Designing a minibinder for a cell wall-binding repeat protein

A tryptophan on one of the target's strands marks this site, amid other aromatic side chains and loops bearing methionines and charged residues. The target is a cell wall-binding repeat protein from Oribacterium sp. oral taxon 078, possibly a single domain of it. All structures and binding outcomes here are computed, not measured.

Target sequence: MMTGWANVDGRWYFMDSSGAVRYNWISDGNGEWYYLNPVSDGTRGAMLIGWQQIDGKWYYFHTASDGTQGRMLKSQRSPDGYLLNEDGSWDRSAAKL

Starting binder, 63 residues: RSVFRLSGTLENPVVLSPSQSRLWREAMRRALRAERESRGLSPEARAAAEAAPFQEFLRLIAQ

Computed backbone of the complex, before any changes:
């Protein structure tokens, strides 16, 4: 039975043990977070990467195809130098560092 | 909120054959239709409707 991550037509999807394709925020057992496209379009459930605005806050997800793709950055700087909060969000007022 | 086990995003993917990919695309099409058509139902009924095409996909690829 297929569960977990699958790449279909160049997009990553996650299927849970019930057979549902997940969307929105998901977390793995190691504390990593991913954001899956919640929009009801042809890519619903596709893992998003890079900068994403979610509920009014900015987040950054790993883009490298090195096994870490899609992981939310937190408590560290994005590749373009912005510091992400402990919860992964970036607040422009906090970026004055 | 969902809880799941991961082995990693890109190092241990499930790889679909061309025929399985065609079945996946059909399942996705039907799931999107089900999501649209269930927008008056309870959250549980909506989740079940959207999952059903993928559950059928899993049955088809399991032989």
């Amino acid at each position: 039975m297929m569960t977990g991550w699958a790449n279909v037509d160049g997009r990553w999807y996650f299927m849970d043990s019930s057979g549902a394709v997940r969307y929105n925020w998901i977390s793995d057992g190691n504390g990593e977070w991913y954001y899956l496209n919640p929009v009801s379009d042809g890519t619903r459930g596709a893992m998003l990467i890079g900068w994403q605005q979610i509920d009014g806050k900015w987040y950054y997800f790993h883009t490298a195809s090195d096994g870490t793709q899609g992981r939310m950055l937190k408590s560290q700087r994005s590749p373009d130098g912005y510091l992400l909060n402990e919860d992964g969000s970036w607040d422009r007022s906090a970026a004055k560092l | 909120r969902s809880v799941f086990r991961l082995s990693g995003t890109l190092e241990n993917p499930v790889v679909l054959s061309p025929s399985q990919s065609r079945l996946w695309r059909e399942a996705m099409r039907r799931a999107l239709r089900a999501e649209r058509e269930s927008r008056g139902l309870s959250p549980e009924a909506r989740a079940a409707a959207e999952a059903a095409p993928f559950q059928e996909f899993l049955r088809l690829i399991a032989q």

Each design mutates the incumbent, the best binder so far, and is compared with it. Mutations always refer to the binder.

Design 1. What does T9S+R39P+E50M do to the starting binder? Prediction: it is expected to reduce affinity. Originally, loop residues T9 and R39 only graze the target, while E50 in helix 2 forms a salt bridge with target R44. The variant has no reliable pose, and no single mutation can be blamed.

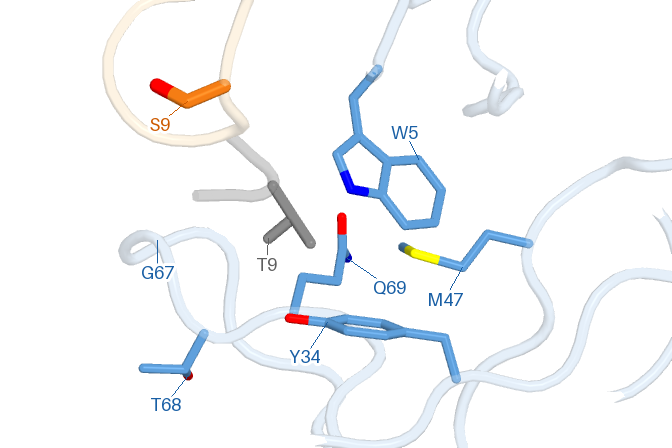
T9S on the earlier pose near target W5, Y34 and M47, with old side chains gray, new ones orange and target residues blue. The close-ups each come from a single predicted structure, whose polar contacts are dashed; the text goes by what most predictions agree on, which may be fewer bonds.

Design 2. How does R1L+F4M+E35R compare? Prediction: it is neutral, so the incumbent stays. L1 makes no lasting contact, and M4 gains packing against target M2. In helix 1, R35 keeps the hydrogen bond to target S40 but brings positive charge near target R44, so a gain and a cost may cancel.

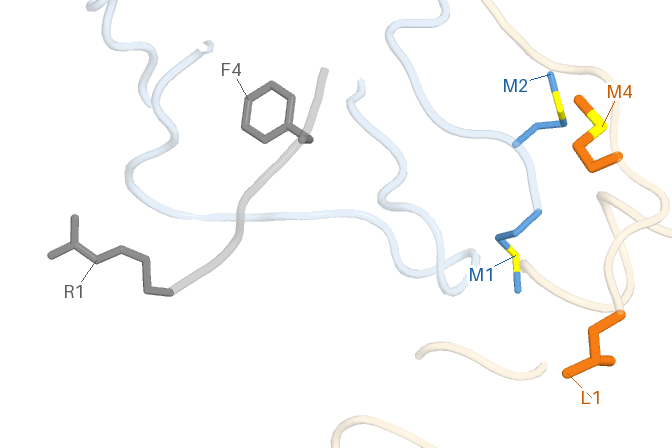
F4M and R1L by target M1 and M2, with the old binder overlaid on the new pose.

Design 3. What follows from R25I+E50V+F54D? Prediction: the modelled interface deteriorates. R25 and E50 give up salt bridges to target D9 and R44, and a carboxylate replaces the F54 ring lying on target M15 and V21. No dependable pose emerges; charge on that greasy patch is one plausible cause.

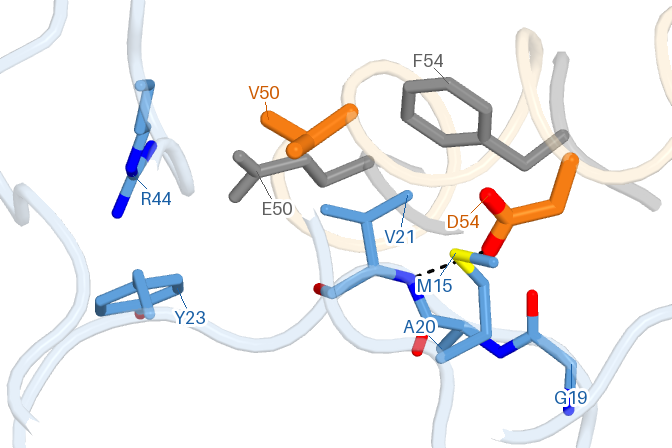
F54D and E50V with target M15, V21, Y23 and R44.

Design 4. How does F4L+W24H fare? Prediction: the binder is less likely to bind, by the model, and its pose is uncertain. F4 has no stable contact to lose, whereas W24 in helix 1 covers target V8, Y13, M15 and V21. The smaller, more polar histidine probably suits this surface poorly.

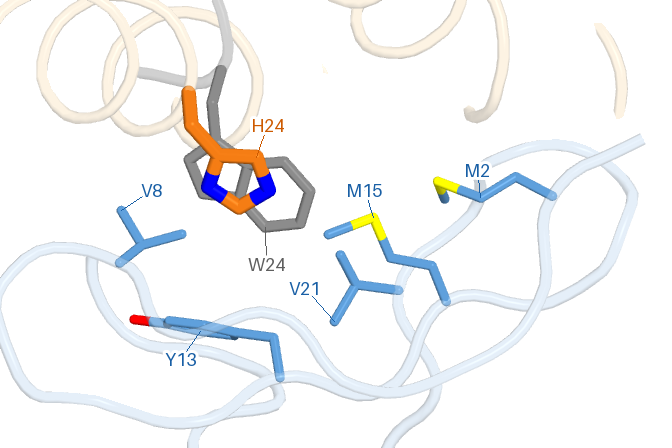
W24H with target V8, Y13, M15 and V21.

Design 5. What about L10A+R25L? Prediction: the pair is inferior by the score. Alanine shortens a loop side chain resting on target W12, and leucine cannot pair with target D9 as R25 does. Either loss could explain why the model finds no convincing placement.

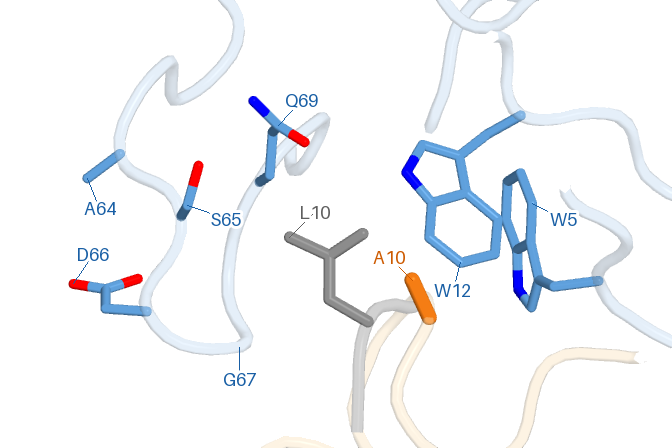
L10A near target W5, W12 and G67.

Design 6. What happens with E11G+N12G? Prediction: it is expected to enhance affinity greatly, and becomes the incumbent. Neither glycine holds the target, and E11's contact with target G67 disappears. The pose shifts: binder V14 and L16 gain backbone hydrogen bonds to target N7, and V15 packs against it. Binder L10, M28 and E50 lose packing on target W12, Y13 and R44, respectively. Glycine's flexibility may let the loop lie along the target's strand.

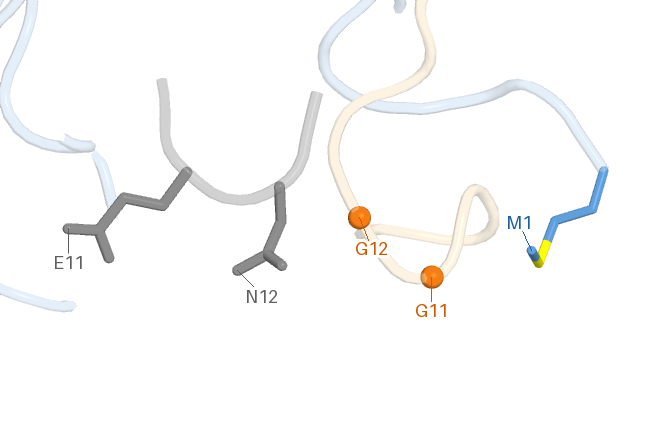
E11G and N12G near target M1, with the old binder overlaid on the new pose.

Design 7. What is the effect of V3I+L10V? Prediction: it is deleterious. Position 3 loses its contact with target W33. L10 lies on target M2, T3 and G4 in the incumbent, but the shorter valine only brushes G4. As the pose moves, binder F57 reaches target M2 while F54 leaves target M15, suggesting a net loss of packing.

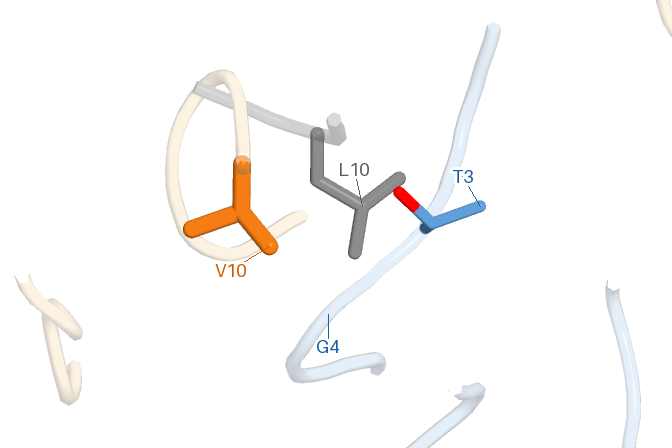
L10V by target T3 and G4, with the old binder overlaid on the new pose.

Design 8. Where does L10D+W24F lead? Prediction: the modelled interface deteriorates. D10 loses the leucine's contacts, and F24 keeps target V8, Y13 and V21 but misses M15. Binder M28 regains target Y13 in a shifted pose, apparently too little to offset the lost hydrophobic cover.

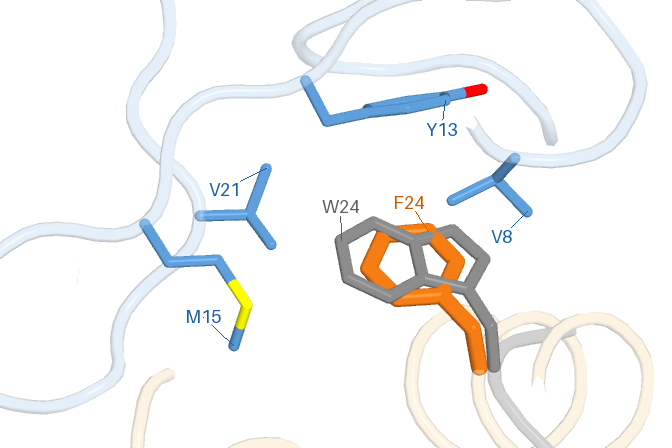
W24F with target V8, Y13, M15 and V21.

Design 9. How does R5D+L16R perform? Prediction: it is far less likely to bind, by the model, with no credible pose. R5 merely skims target S27, but L16 rests on target V8 and bonds through its backbone to target N7. A long, charged side chain there might disturb both interactions.

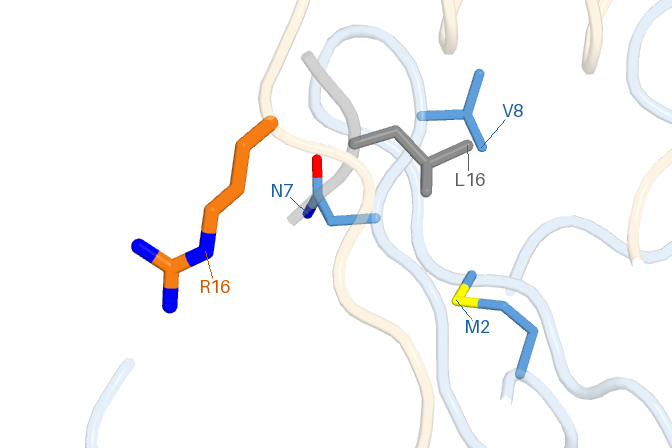
L16R on the earlier pose with target M2, N7 and V8.

Design 10. What comes of S21Q+E50V? Prediction: a large drop in affinity is expected. S21 in helix 1 lightly touches target V8 and D9, where glutamine may be too bulky, and valine removes E50's salt bridge to target R44. With no trustworthy pose, the cause stays open.

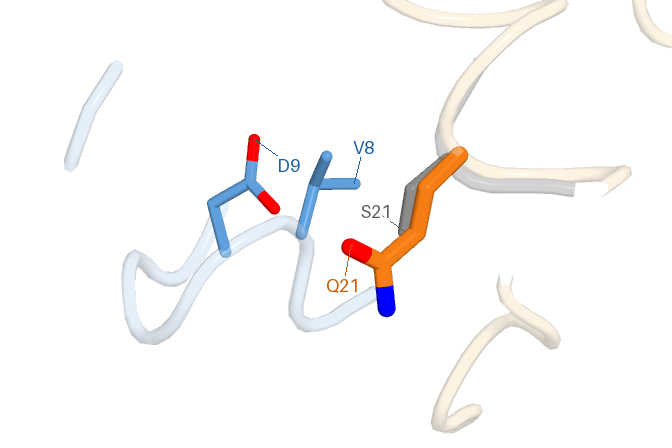
S21Q beside target V8 and D9.

Design 11. What does V3A+A31S bring? Prediction: the pair is beneficial and becomes the incumbent. A3 gives up contact with target W33, and position 31 in helix 1 has no steady partner before or after. Binder E35 gains a salt bridge to target R44, which may help, but the mutated residues' own contacts do not explain the result.

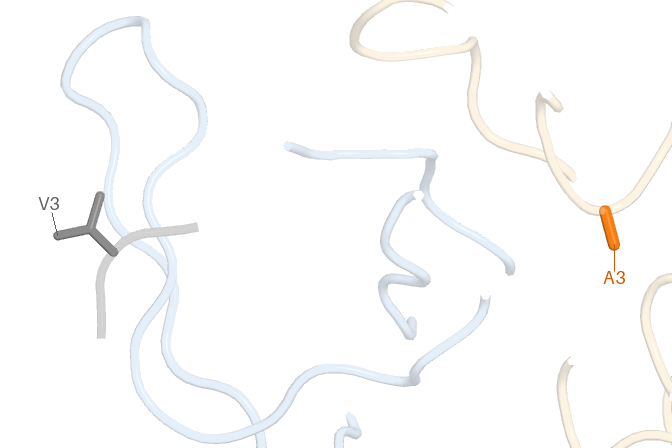
V3A, with the old binder overlaid on the new pose and no target residue close enough to draw.

Design 12. And S21K+Q55N? Prediction: it is far inferior by the score, and the pose is unresolved. Lysine adds bulk beside target V8 and D9, as glutamine does in design 10. In helix 2, the shorter asparagine may not reach the backbone of target S18, Q55's hydrogen-bond partner. Both could matter.

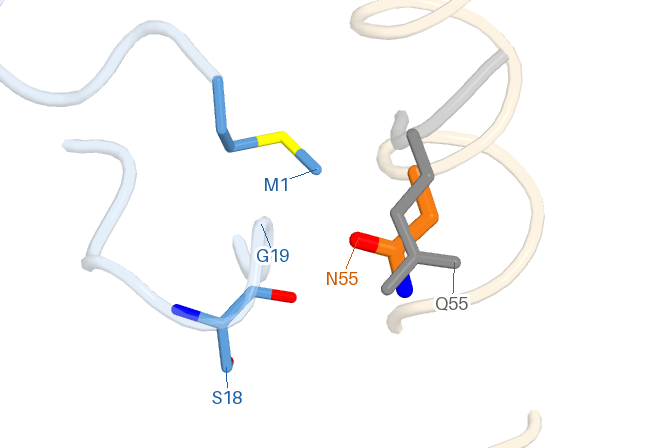
Q55N with target M1, S18 and G19.

Design 13. How does S2P+T9S+A45E rank? Prediction: expected affinity is essentially unchanged, and the incumbent remains. P2 only grazes target W25, while positions 9 and 45 have no persistent contacts before or after, consistent with so little effect.

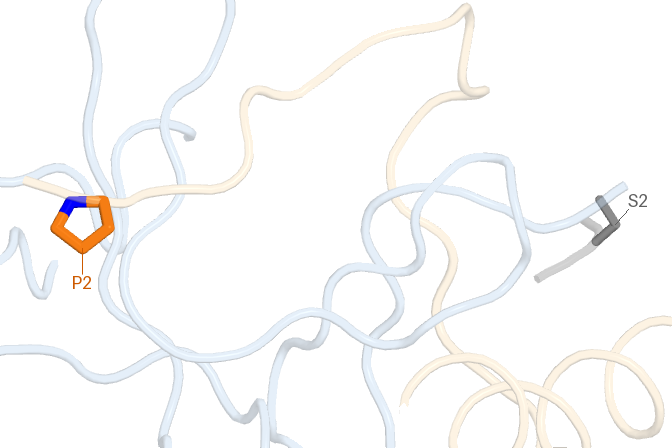
S2P, with the old binder overlaid on the new pose and no target residue close enough to draw.

Design 14. What results from G11E+G12N+L60R? Prediction: the modelled interface deteriorates sharply, leaving no reliable pose. The glycines scarcely touch target T3 and W5, and L60 has no stable contact. Reversing design 6 supports a role for glycine in shaping the loop, although L60R could contribute.

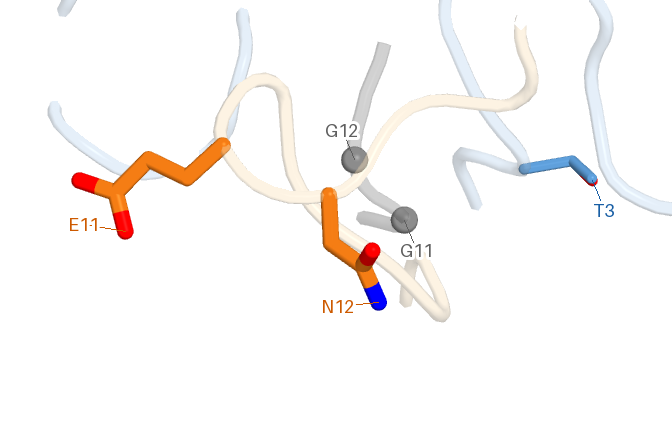
G11E and G12N on the earlier pose near target T3.

Design 15. What does S2P+F4S+E50M do? Prediction: it is superior by the score and becomes the incumbent. In a shifted pose, position 2 goes from no steady contact to packing on target W5, W12 and M47, a fitting pocket for proline's ring. Binder R1 gains contact with target W12 and hydrogen bonds involving the backbone at target S65 and G67. S4 stays free, and M50 trades the salt bridge with target R44 for packing on target Y23. S2P and E50M each appear earlier without a gain, so their context probably matters.

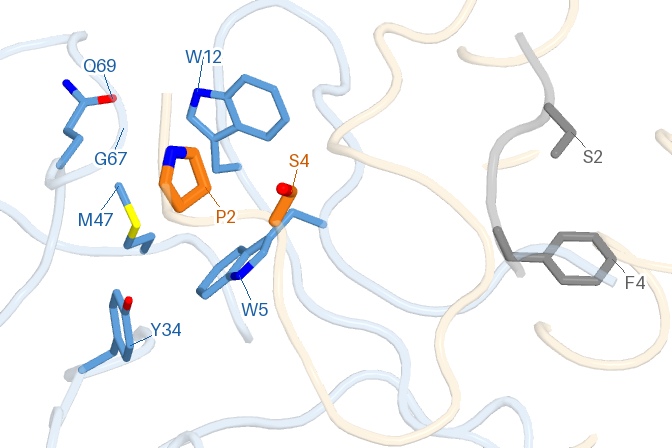
S2P and F4S near target W5, W12 and M47, with the old binder overlaid on the new pose.

Design 16. How does P2S+L32E+L58R turn out? Prediction: it is strongly deleterious, and the incumbent stands. S2 loses the proline's packing, and binder R1 loses its hold as the pose moves. L32 lies against target S40, D41 and R44; glutamate bonds to the target backbone at D41 and G42 but nears D41's negative charge. R58 keeps the leucine's packing on target M2 and M15 and adds hydrogen bonds to the backbone of target M2 and S17. The new bonds seem outweighed by repulsion and the released N-terminus.

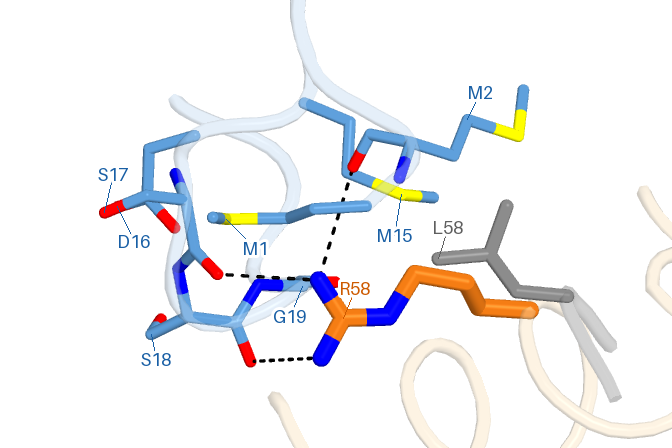
L58R with target M2, M15 and S17.

The best overall is design 15, which carries E11G+N12G, V3A+A31S and S2P+F4S+E50M. It has a confidently modelled interface and is predicted to bind far better than the start.

Final binder: RPASRLSGTLGGPVVLSPSQSRLWREAMRRSLRAERESRGLSPEARAAAMAAPFQEFLRLIAQ

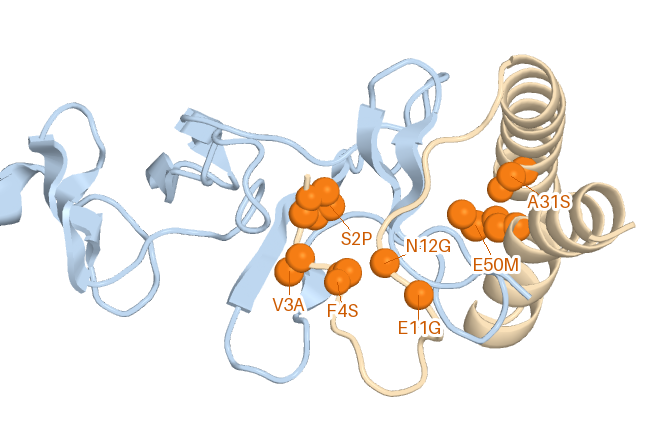
The final complex, with the target pale blue, the binder pale orange and side chains that differ from the start as orange spheres.

What does this target want? The predictions favor large hydrophobic side chains at binder W24, F54 and L58, together covering target M2, V8, Y13, M15 and V21. They favor glycines at binder 11 and 12, with V14 and L16 pairing through their backbones along target W5 to N7, and a proline at binder 2 against target W5, W12 and M47.

Around this core, the favored binder pairs R25 with target D9, bonds Q55 to the backbone of target S18 and rests M50 on target Y23. It surrounds target R44 with nonpolar M28 and L32, hydrogen-bonding S31 and acidic E35.

The predictions argue against smaller side chains at binder 10 or 24, bulk at 21, losing arginine at 25, and charge at 16, 32 or 54. Each of these changes comes alongside other mutations, so the individual warnings remain inferences.